Biochemist: The target is a FeoA-like domain protein from Rhodospirillaceae, a family associated with ferrous iron transport.

Target sequence: MTHLSPQTSQGQTAPVTVRALPLGEAREGDVVRVITFRGGGRAVEELLAAGLTPGRVCSVAGMGPGGAVLVDFEGRRLAIGGNVARDIWVRLVGA

Our starting design, a 66-residue helical minibinder: SEREVEIIIVILEEIEEVASDGEWKEKVRKLIETVRKMRREGASAEEIRRLFDEYKDFFFEVLENN

Modelled complex:
Amino acid sequence: MTHLSPQTSQGQTAPVTVRALPLGEAREGDVVRVITFRGGGRAVEELLAAGLTPGRVCSVAGMGPGGAVLVDFEGRRLAIGGNVARDIWVRLVGA
Amino acid sequence: SEREVEIIIVILEEIEEVASDGEWKEKVRKLIETVRKMRREGASAEEIRRLFDEYKDFFFEVLENN
């Protein structure tokens, strides 16, 4: 018994499965697809009007304090405050 | 409006995609079929939104437990 369990490169999976998370928990460089919004109100209506709609693919260009997120999609860049970003549910794509 | 209904259908399709439980996937699939049928039969966007809203606790159970 000379080795711990072998670590296989085939067994290392990035988050390639269909997994949902709040956008505020995403990381810079993630590519995500919008699922839905928890709650409503003016902030959500503004995001929908800006084109951040369910089904939209975007990339996380940066993270800020309190879970704030900078996203890129369709040649646009949108800054989302942390309180709103935790209400946006996304799934990772590109795996 | 018709755009609102399209958005609801996209949300449901994405929720079906992430549902880890086969019974959850089937429940969402049946809801999609119901919404599409309502749309074909001329139901208002408000009627469809009300049905969608009845399932919101279930959707977040799916999202939080996938």
């Amino acid at each position: 018994m000379t080795h711990l369990s072998p670590q296989t490169s085939q067994g290392q999976t990035a988050p390639v499965t269909v997994r949902a998370l709040p956008l505020g928990e995403a990381r810079e460089g993630d590519v995500v697809r919008v699922i839905t919004f928890r709650g409503g109100g003016r902030a959500v209506e503004e995001l929908l009007a800006a084109g951040l709609t369910p089904g939209r693919v975007c990339s996380v260009a940066g993270m800020g304090p309190g879970g704030a997120v900078l996203v890129d999609f369709e040649g646009r860049r949108l800054a989302i405050g942390g309180n709103v970003a935790r209400d946006i549910w996304v799934r990772l794509v590109g795996a | 409006s018709e755009r609102e209904v399209e958005i609801i259908i996209v949300i449901l399709e994405e929720i079906e995609e992430v549902a880890s439980d086969g019974e959850w996937k089937e429940k969402v699939r049946k809801l999609i079929e119901t919404v599409r049928k309502m749309r074909r039969e001329g139901a208002s966007a408000e009627e469809i939104r009300r049905l969608f809203d009845e399932y919101k606790d279930f959707f977040f159970e799916v999202l939080e437990n996938n």

Where does it sit?

Structural biologist: Its first and third helices cover the target's strand residues R33, I35, T36, W89 and R91, and loop residues V18, A20, R38 and P54. Every structure and outcome here is computed, and none reflects a measured affinity.

Biochemist: The first step is V10T+E17I, in the binder's first helix. V10 touches target P54, and E17 touches target V18.

Structural biologist: The pair is expected to help and becomes the baseline. T10 stays on P54, while I17 reaches target V18 and R91. Isoleucine may suit the valine and the arginine's nonpolar stem, though either substitution could be responsible.

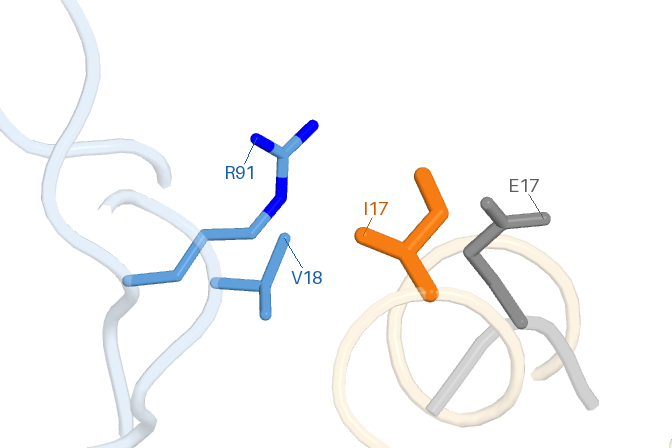
E17I beside target V18 and R91, with the old side chain gray, the new one orange and target residues blue. The close-ups each come from a single predicted structure, whose polar contacts are dashed; a bond that most other predictions lack is treated as absent in the text.

Biochemist: What about R3E+I7M+I17E? R3 has no lasting contact, I7 rests on target P54, and I17 meets target V18 and R91.

Structural biologist: No real change is expected, so the baseline stands. E3 stays free, M7 adds target L48, and E17 keeps both partners. Isoleucine may be dispensable at 17, or the effects may cancel.

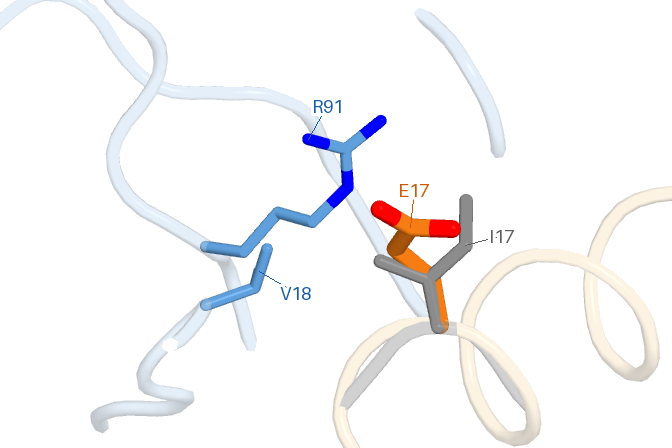
I17E with target V18 and R91.

Biochemist: And I17D+V18Q? Binder I17 lies against target V18 and R91, and binder V18 against those plus A20 and I35.

Structural biologist: That is expected to hurt badly, and no reliable binding mode emerges. Polar side chains probably suit this largely nonpolar patch poorly.

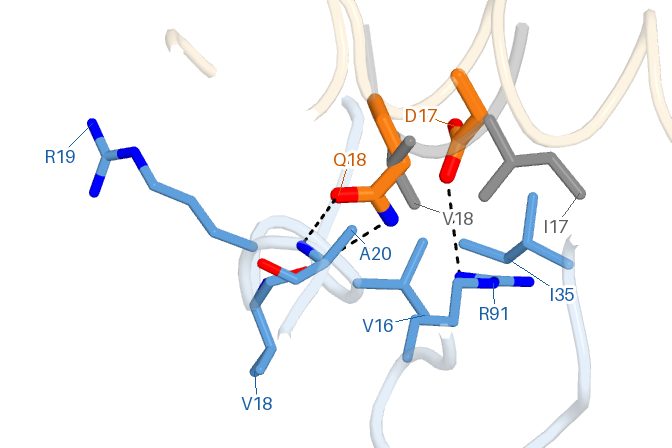
V18Q and I17D near target V18, A20, I35 and R91.

Biochemist: Next is I11H+E14Y+L63I. I11 touches target T36 and P54. E14 lies on I35 and forms salt bridges with R33 and R91. L63, in the third helix, contacts I35 and W89.

Structural biologist: We expect these to hurt severely, with the binder's placement left uncertain. Tyrosine cannot replace the salt bridges, and histidine and isoleucine may fit less well.

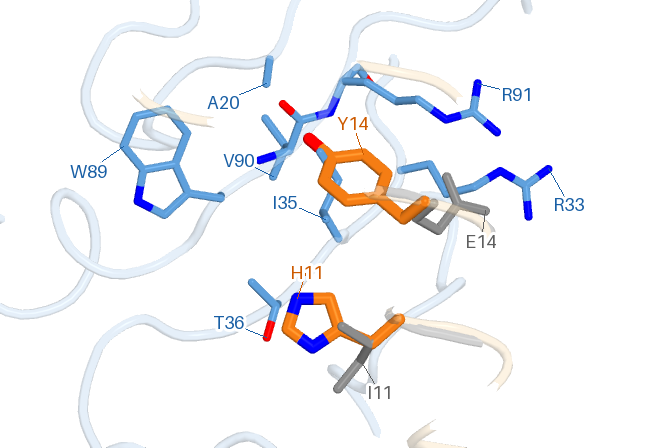
E14Y and I11H laid onto the earlier pose, near target R33, I35, T36 and R91.

Biochemist: How about R3E+I17R+D57P? Of the old residues, only I17 holds the target, at V18 and R91.

Structural biologist: It is expected to hurt a great deal. The binder shifts, E3 approaches the like-charged target E45, R17 and P57 find no stable partner, and binder E14 loses R33. Arginine may be repelled by target R91, and proline may distort the third helix.

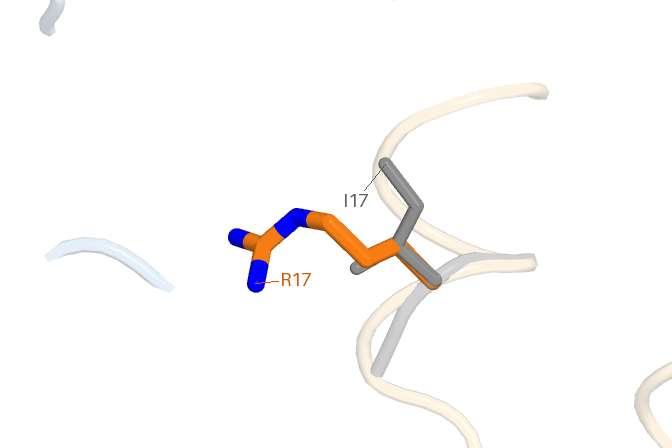
I17R, with the old binder laid onto the new pose and no target residue near enough to draw.

Biochemist: Take E14D+F60Q+E64D. E14 meets target R33, I35 and R91. In the third helix, F60 covers T36, R38 and W89, while E64 touches W89 and pairs with R38.

Structural biologist: These are expected to hurt heavily. In a shifted pose, D14 keeps its salt bridges, but Q60 retains only R38 and D64 just grazes W89. Binder T10 and V18 lose P54 and I35, respectively. Losing the ring and shortening the acid at 64 plausibly loosen the third helix's grip.

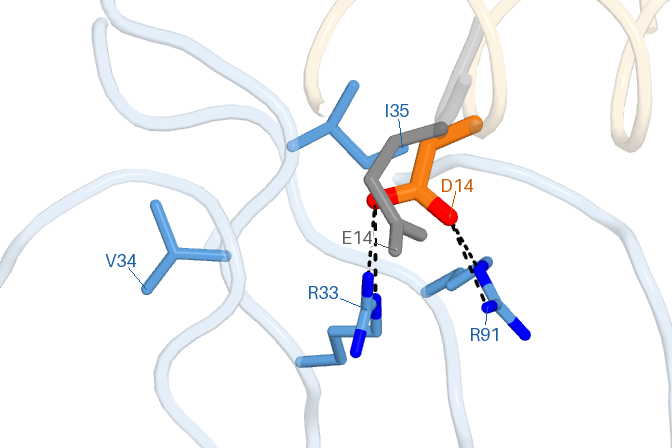
E14D with target R33, V34, I35 and R91.

Biochemist: Then E4L+I7M+E16F, all in the first helix? I7 touches target P54, and neither glutamate has a regular partner.

Structural biologist: This combination is expected to help, and it is our new baseline. M7 remains on P54, while L4 and F16 make no lasting target contact, so the contacts don't explain the gain.

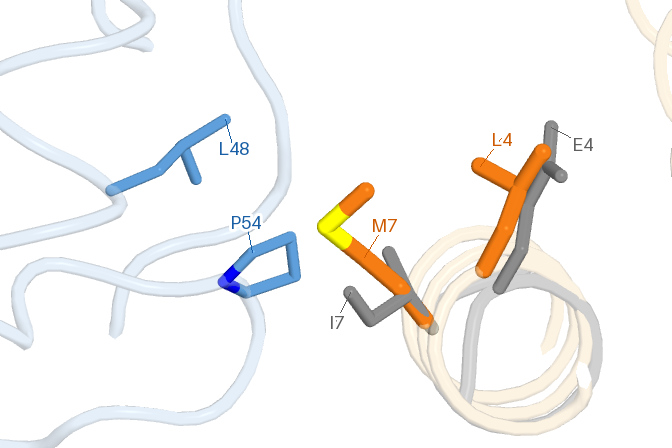
I7M and E4L with target L48 and P54.

Biochemist: From there, I11T+F60M+E64D? I11 sits on target T36 and P54, F60 on T36, R38 and W89, and E64 on R38 and W89.

Structural biologist: Expect it to hurt substantially. T11 only brushes the target, and M60 and D64 keep just R38, the latter through a salt bridge. Binder M7 gains T53 and N66 hydrogen-bonds to A20's backbone, but that apparently cannot offset the lost packing around T36 and W89.

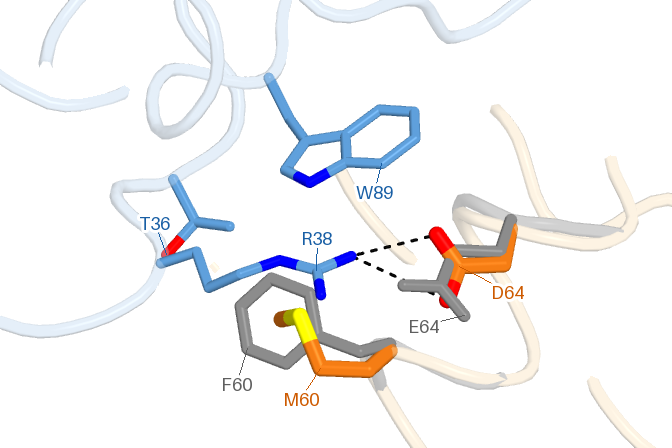
F60M and E64D near target T36, R38 and W89, with the old binder laid onto the new pose.

Biochemist: Consider E14N+V18H+F60L. E14 touches target R33 and I35 and now pairs only with R91. Binder V18 meets A20, I35 and R91, and F60 spans T36, R38 and W89.

Structural biologist: The set is expected to hurt sharply, leaving no dependable pose. It removes a charge, a compact nonpolar group and an aromatic ring, any of which could matter.

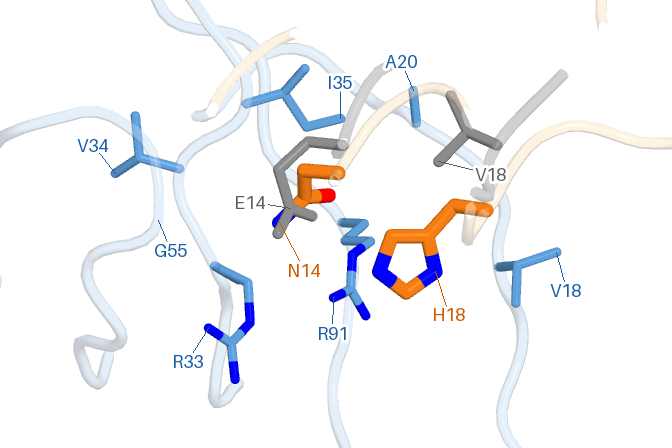
E14N and V18H laid onto the earlier pose, near target A20, R33, I35 and R91.

Biochemist: What of F60E+L63N? Both old residues lie against target W89, with F60 also on T36 and R38, and L63 on I35.

Structural biologist: They are expected to hurt greatly, and the complex cannot be modelled with confidence. Glutamate might pair with R38, but polar groups probably cover the tryptophan and isoleucine poorly.

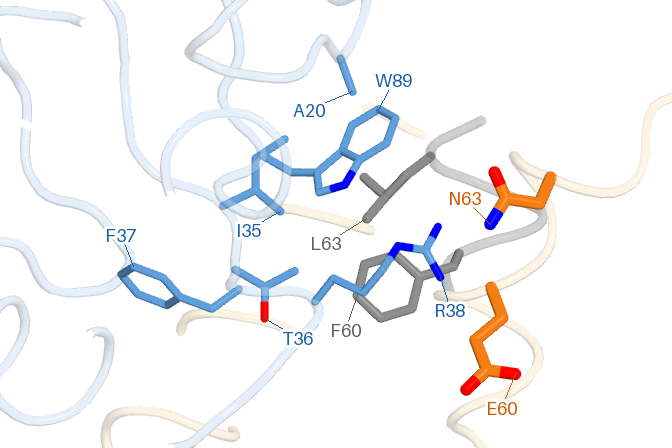
F60E and L63N laid onto the earlier pose, near target I35, T36, R38 and W89.

Biochemist: Now T10H+V18I+F60W. T10 touches target P54, binder V18 touches A20, I35 and R91, and F60 touches T36, R38 and W89.

Structural biologist: This is expected to hurt. H10 keeps P54, W60 adds target F37, and M7 gains L48, but I18 trades A20 and I35 for target V18. The larger side chains may seat less well despite their new contacts.

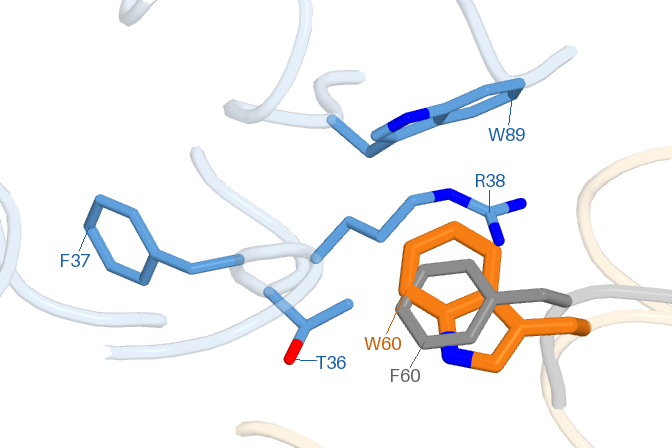
F60W with target T36, F37, R38 and W89.

Biochemist: And E14Q+I17V+V18K? All three old residues contact target R91, E14 by a salt bridge. E14 also meets R33 and I35, and binder V18 meets A20 and I35.

Structural biologist: The expectation is that they hurt badly, as no convincing arrangement appears. Removing an acid and adding lysine beside the target's arginines is likely unfavorable.

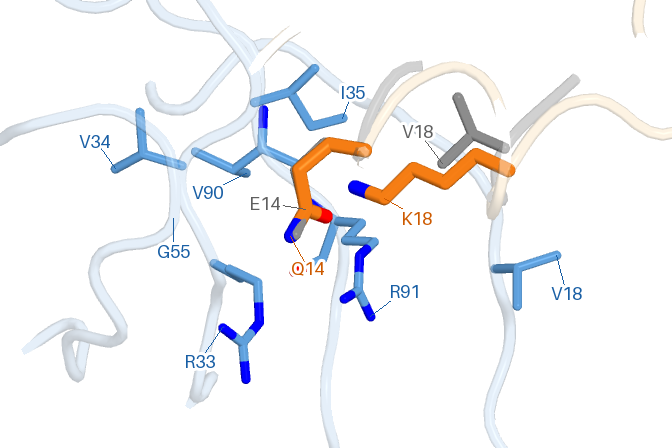
E14Q and V18K laid onto the earlier pose, near target R33, I35 and R91.

Biochemist: How does M7T+I11Y+N66Q fare? M7 and I11 share target P54, and I11 also touches T36. The terminal N66 skims target V18, R19 and A20.

Structural biologist: It is expected to hurt severely, with no trustworthy placement. Threonine may offer P54 too little surface, or tyrosine may crowd the site.

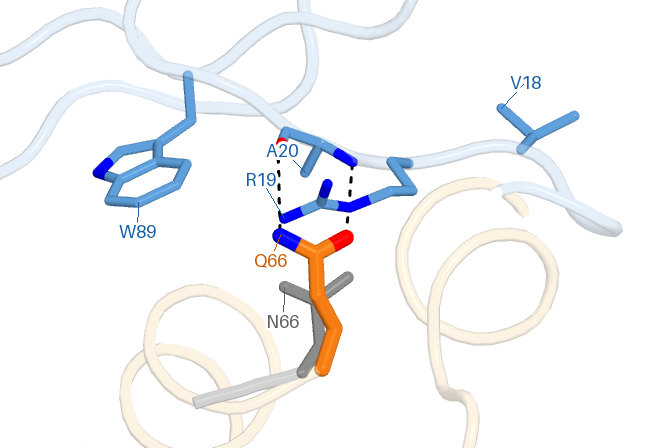
N66Q near target V18, R19, A20 and W89.

Biochemist: Suppose E14A+V18A+E64D. E14 and binder V18 both engage target I35 and R91, while E64 pairs with R38 and touches W89.

Structural biologist: That is expected to hurt a lot, and the pose is unresolved. Alanine favors helices, but here it removes a salt bridge and probably leaves gaps over I35.

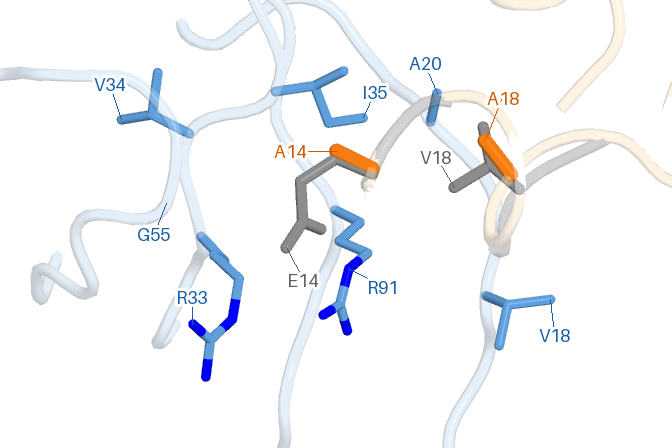
E14A and V18A laid onto the earlier pose, near target A20, R33, I35 and R91.

Biochemist: What about M7E+L63I+N66S? M7 rests on target P54 and L63 on I35 and W89, while N66 lightly brushes target V18, R19 and A20.

Structural biologist: We expect them to hurt greatly, again without a credible pose. A charge may be unwelcome at P54, and isoleucine's branching may spoil the fit against W89.

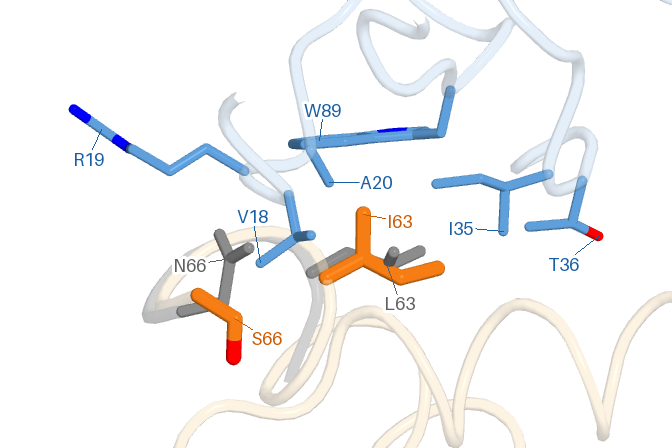
L63I and N66S laid onto the earlier pose, near target R19, A20, I35 and W89.

Biochemist: And I17E+N66M? I17 contacts target R91, and N66 only skims the loop around R19.

Structural biologist: The pair is expected to hurt. M66 settles on R19, but E17 hardly reaches R91. Thinner packing there might contribute, although I17E was tolerated in an earlier combination.

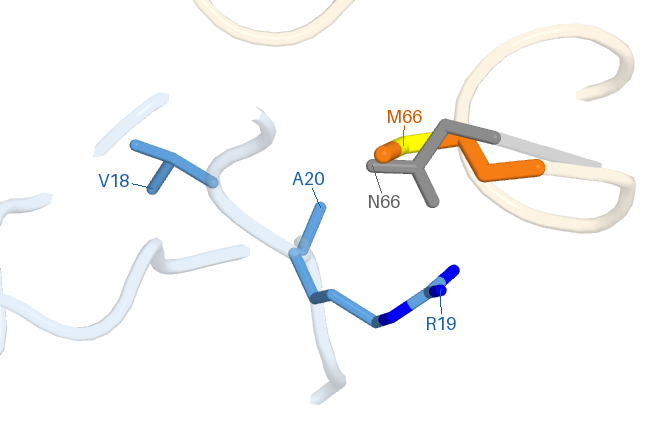
N66M with target V18, R19 and A20.

Biochemist: Then E14M+I17F+F60Y? E14 touches target R33 and I35 and pairs with R91, I17 lies on R91, and F60 covers T36, R38 and W89.

Structural biologist: These are expected to hurt substantially. M14 adds target V34 and G55, F17 adds target V18, and N66 hydrogen-bonds to A20's backbone. However, the R91 salt bridge disappears and Y60 keeps only R38, losses that probably outweigh the additions.

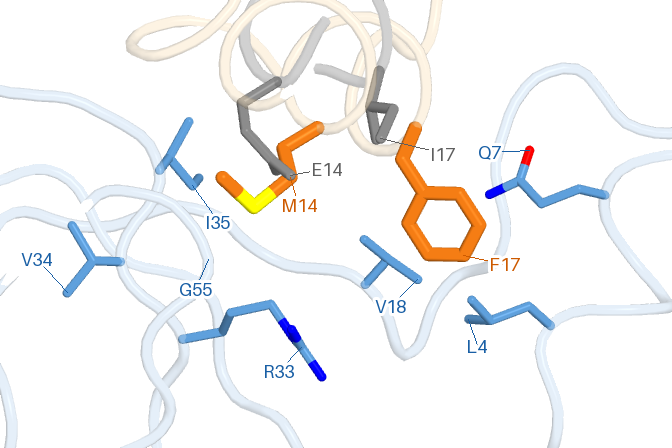
E14M and I17F near target V18, R33, V34, I35 and G55.

Biochemist: Which design comes out best?

Structural biologist: The baseline from step seven, carrying E4L+I7M+V10T+E16F+E17I. It is predicted to improve on the start, with a confidently modelled interface.

Final sequence: SERLVEMIITILEEIFIVASDGEWKEKVRKLIETVRKMRREGASAEEIRRLFDEYKDFFFEVLENN

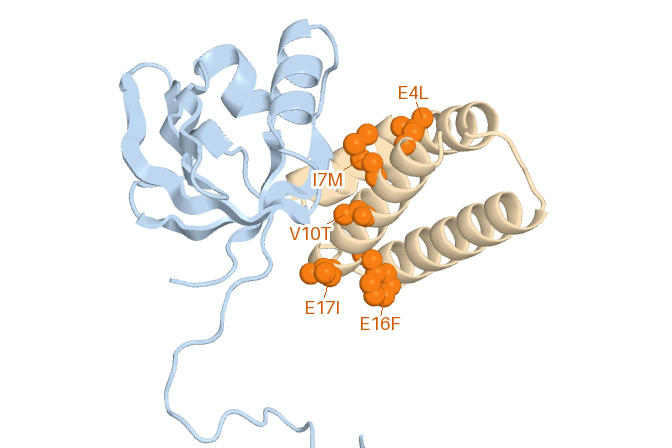
The final complex, with the target pale blue, the binder pale orange and side chains that differ from the start as orange spheres.

Biochemist: So what does this target want from a binder?

Structural biologist: No substitution appears alone, so individual preferences are inferences. In the first helix, the predictions favor glutamate at 14 to pair with target R91, and valine at 18 against A20 and I35. They favor isoleucine at 11 over T36 and P54, with methionine or isoleucine at 7 and threonine or valine at 10 beside that proline. Position 17 seems more tolerant, with isoleucine in the best design.

In the third helix, they favor phenylalanine at 60 and leucine at 63 around target W89, with glutamate at 64 long enough to reach both W89 and R38. They disfavor polar or bulkier replacements at 11, 18 and 60, loss of the acid at 14, and positive charges near R91. Extra contacts elsewhere do not appear to make up for disturbing this core.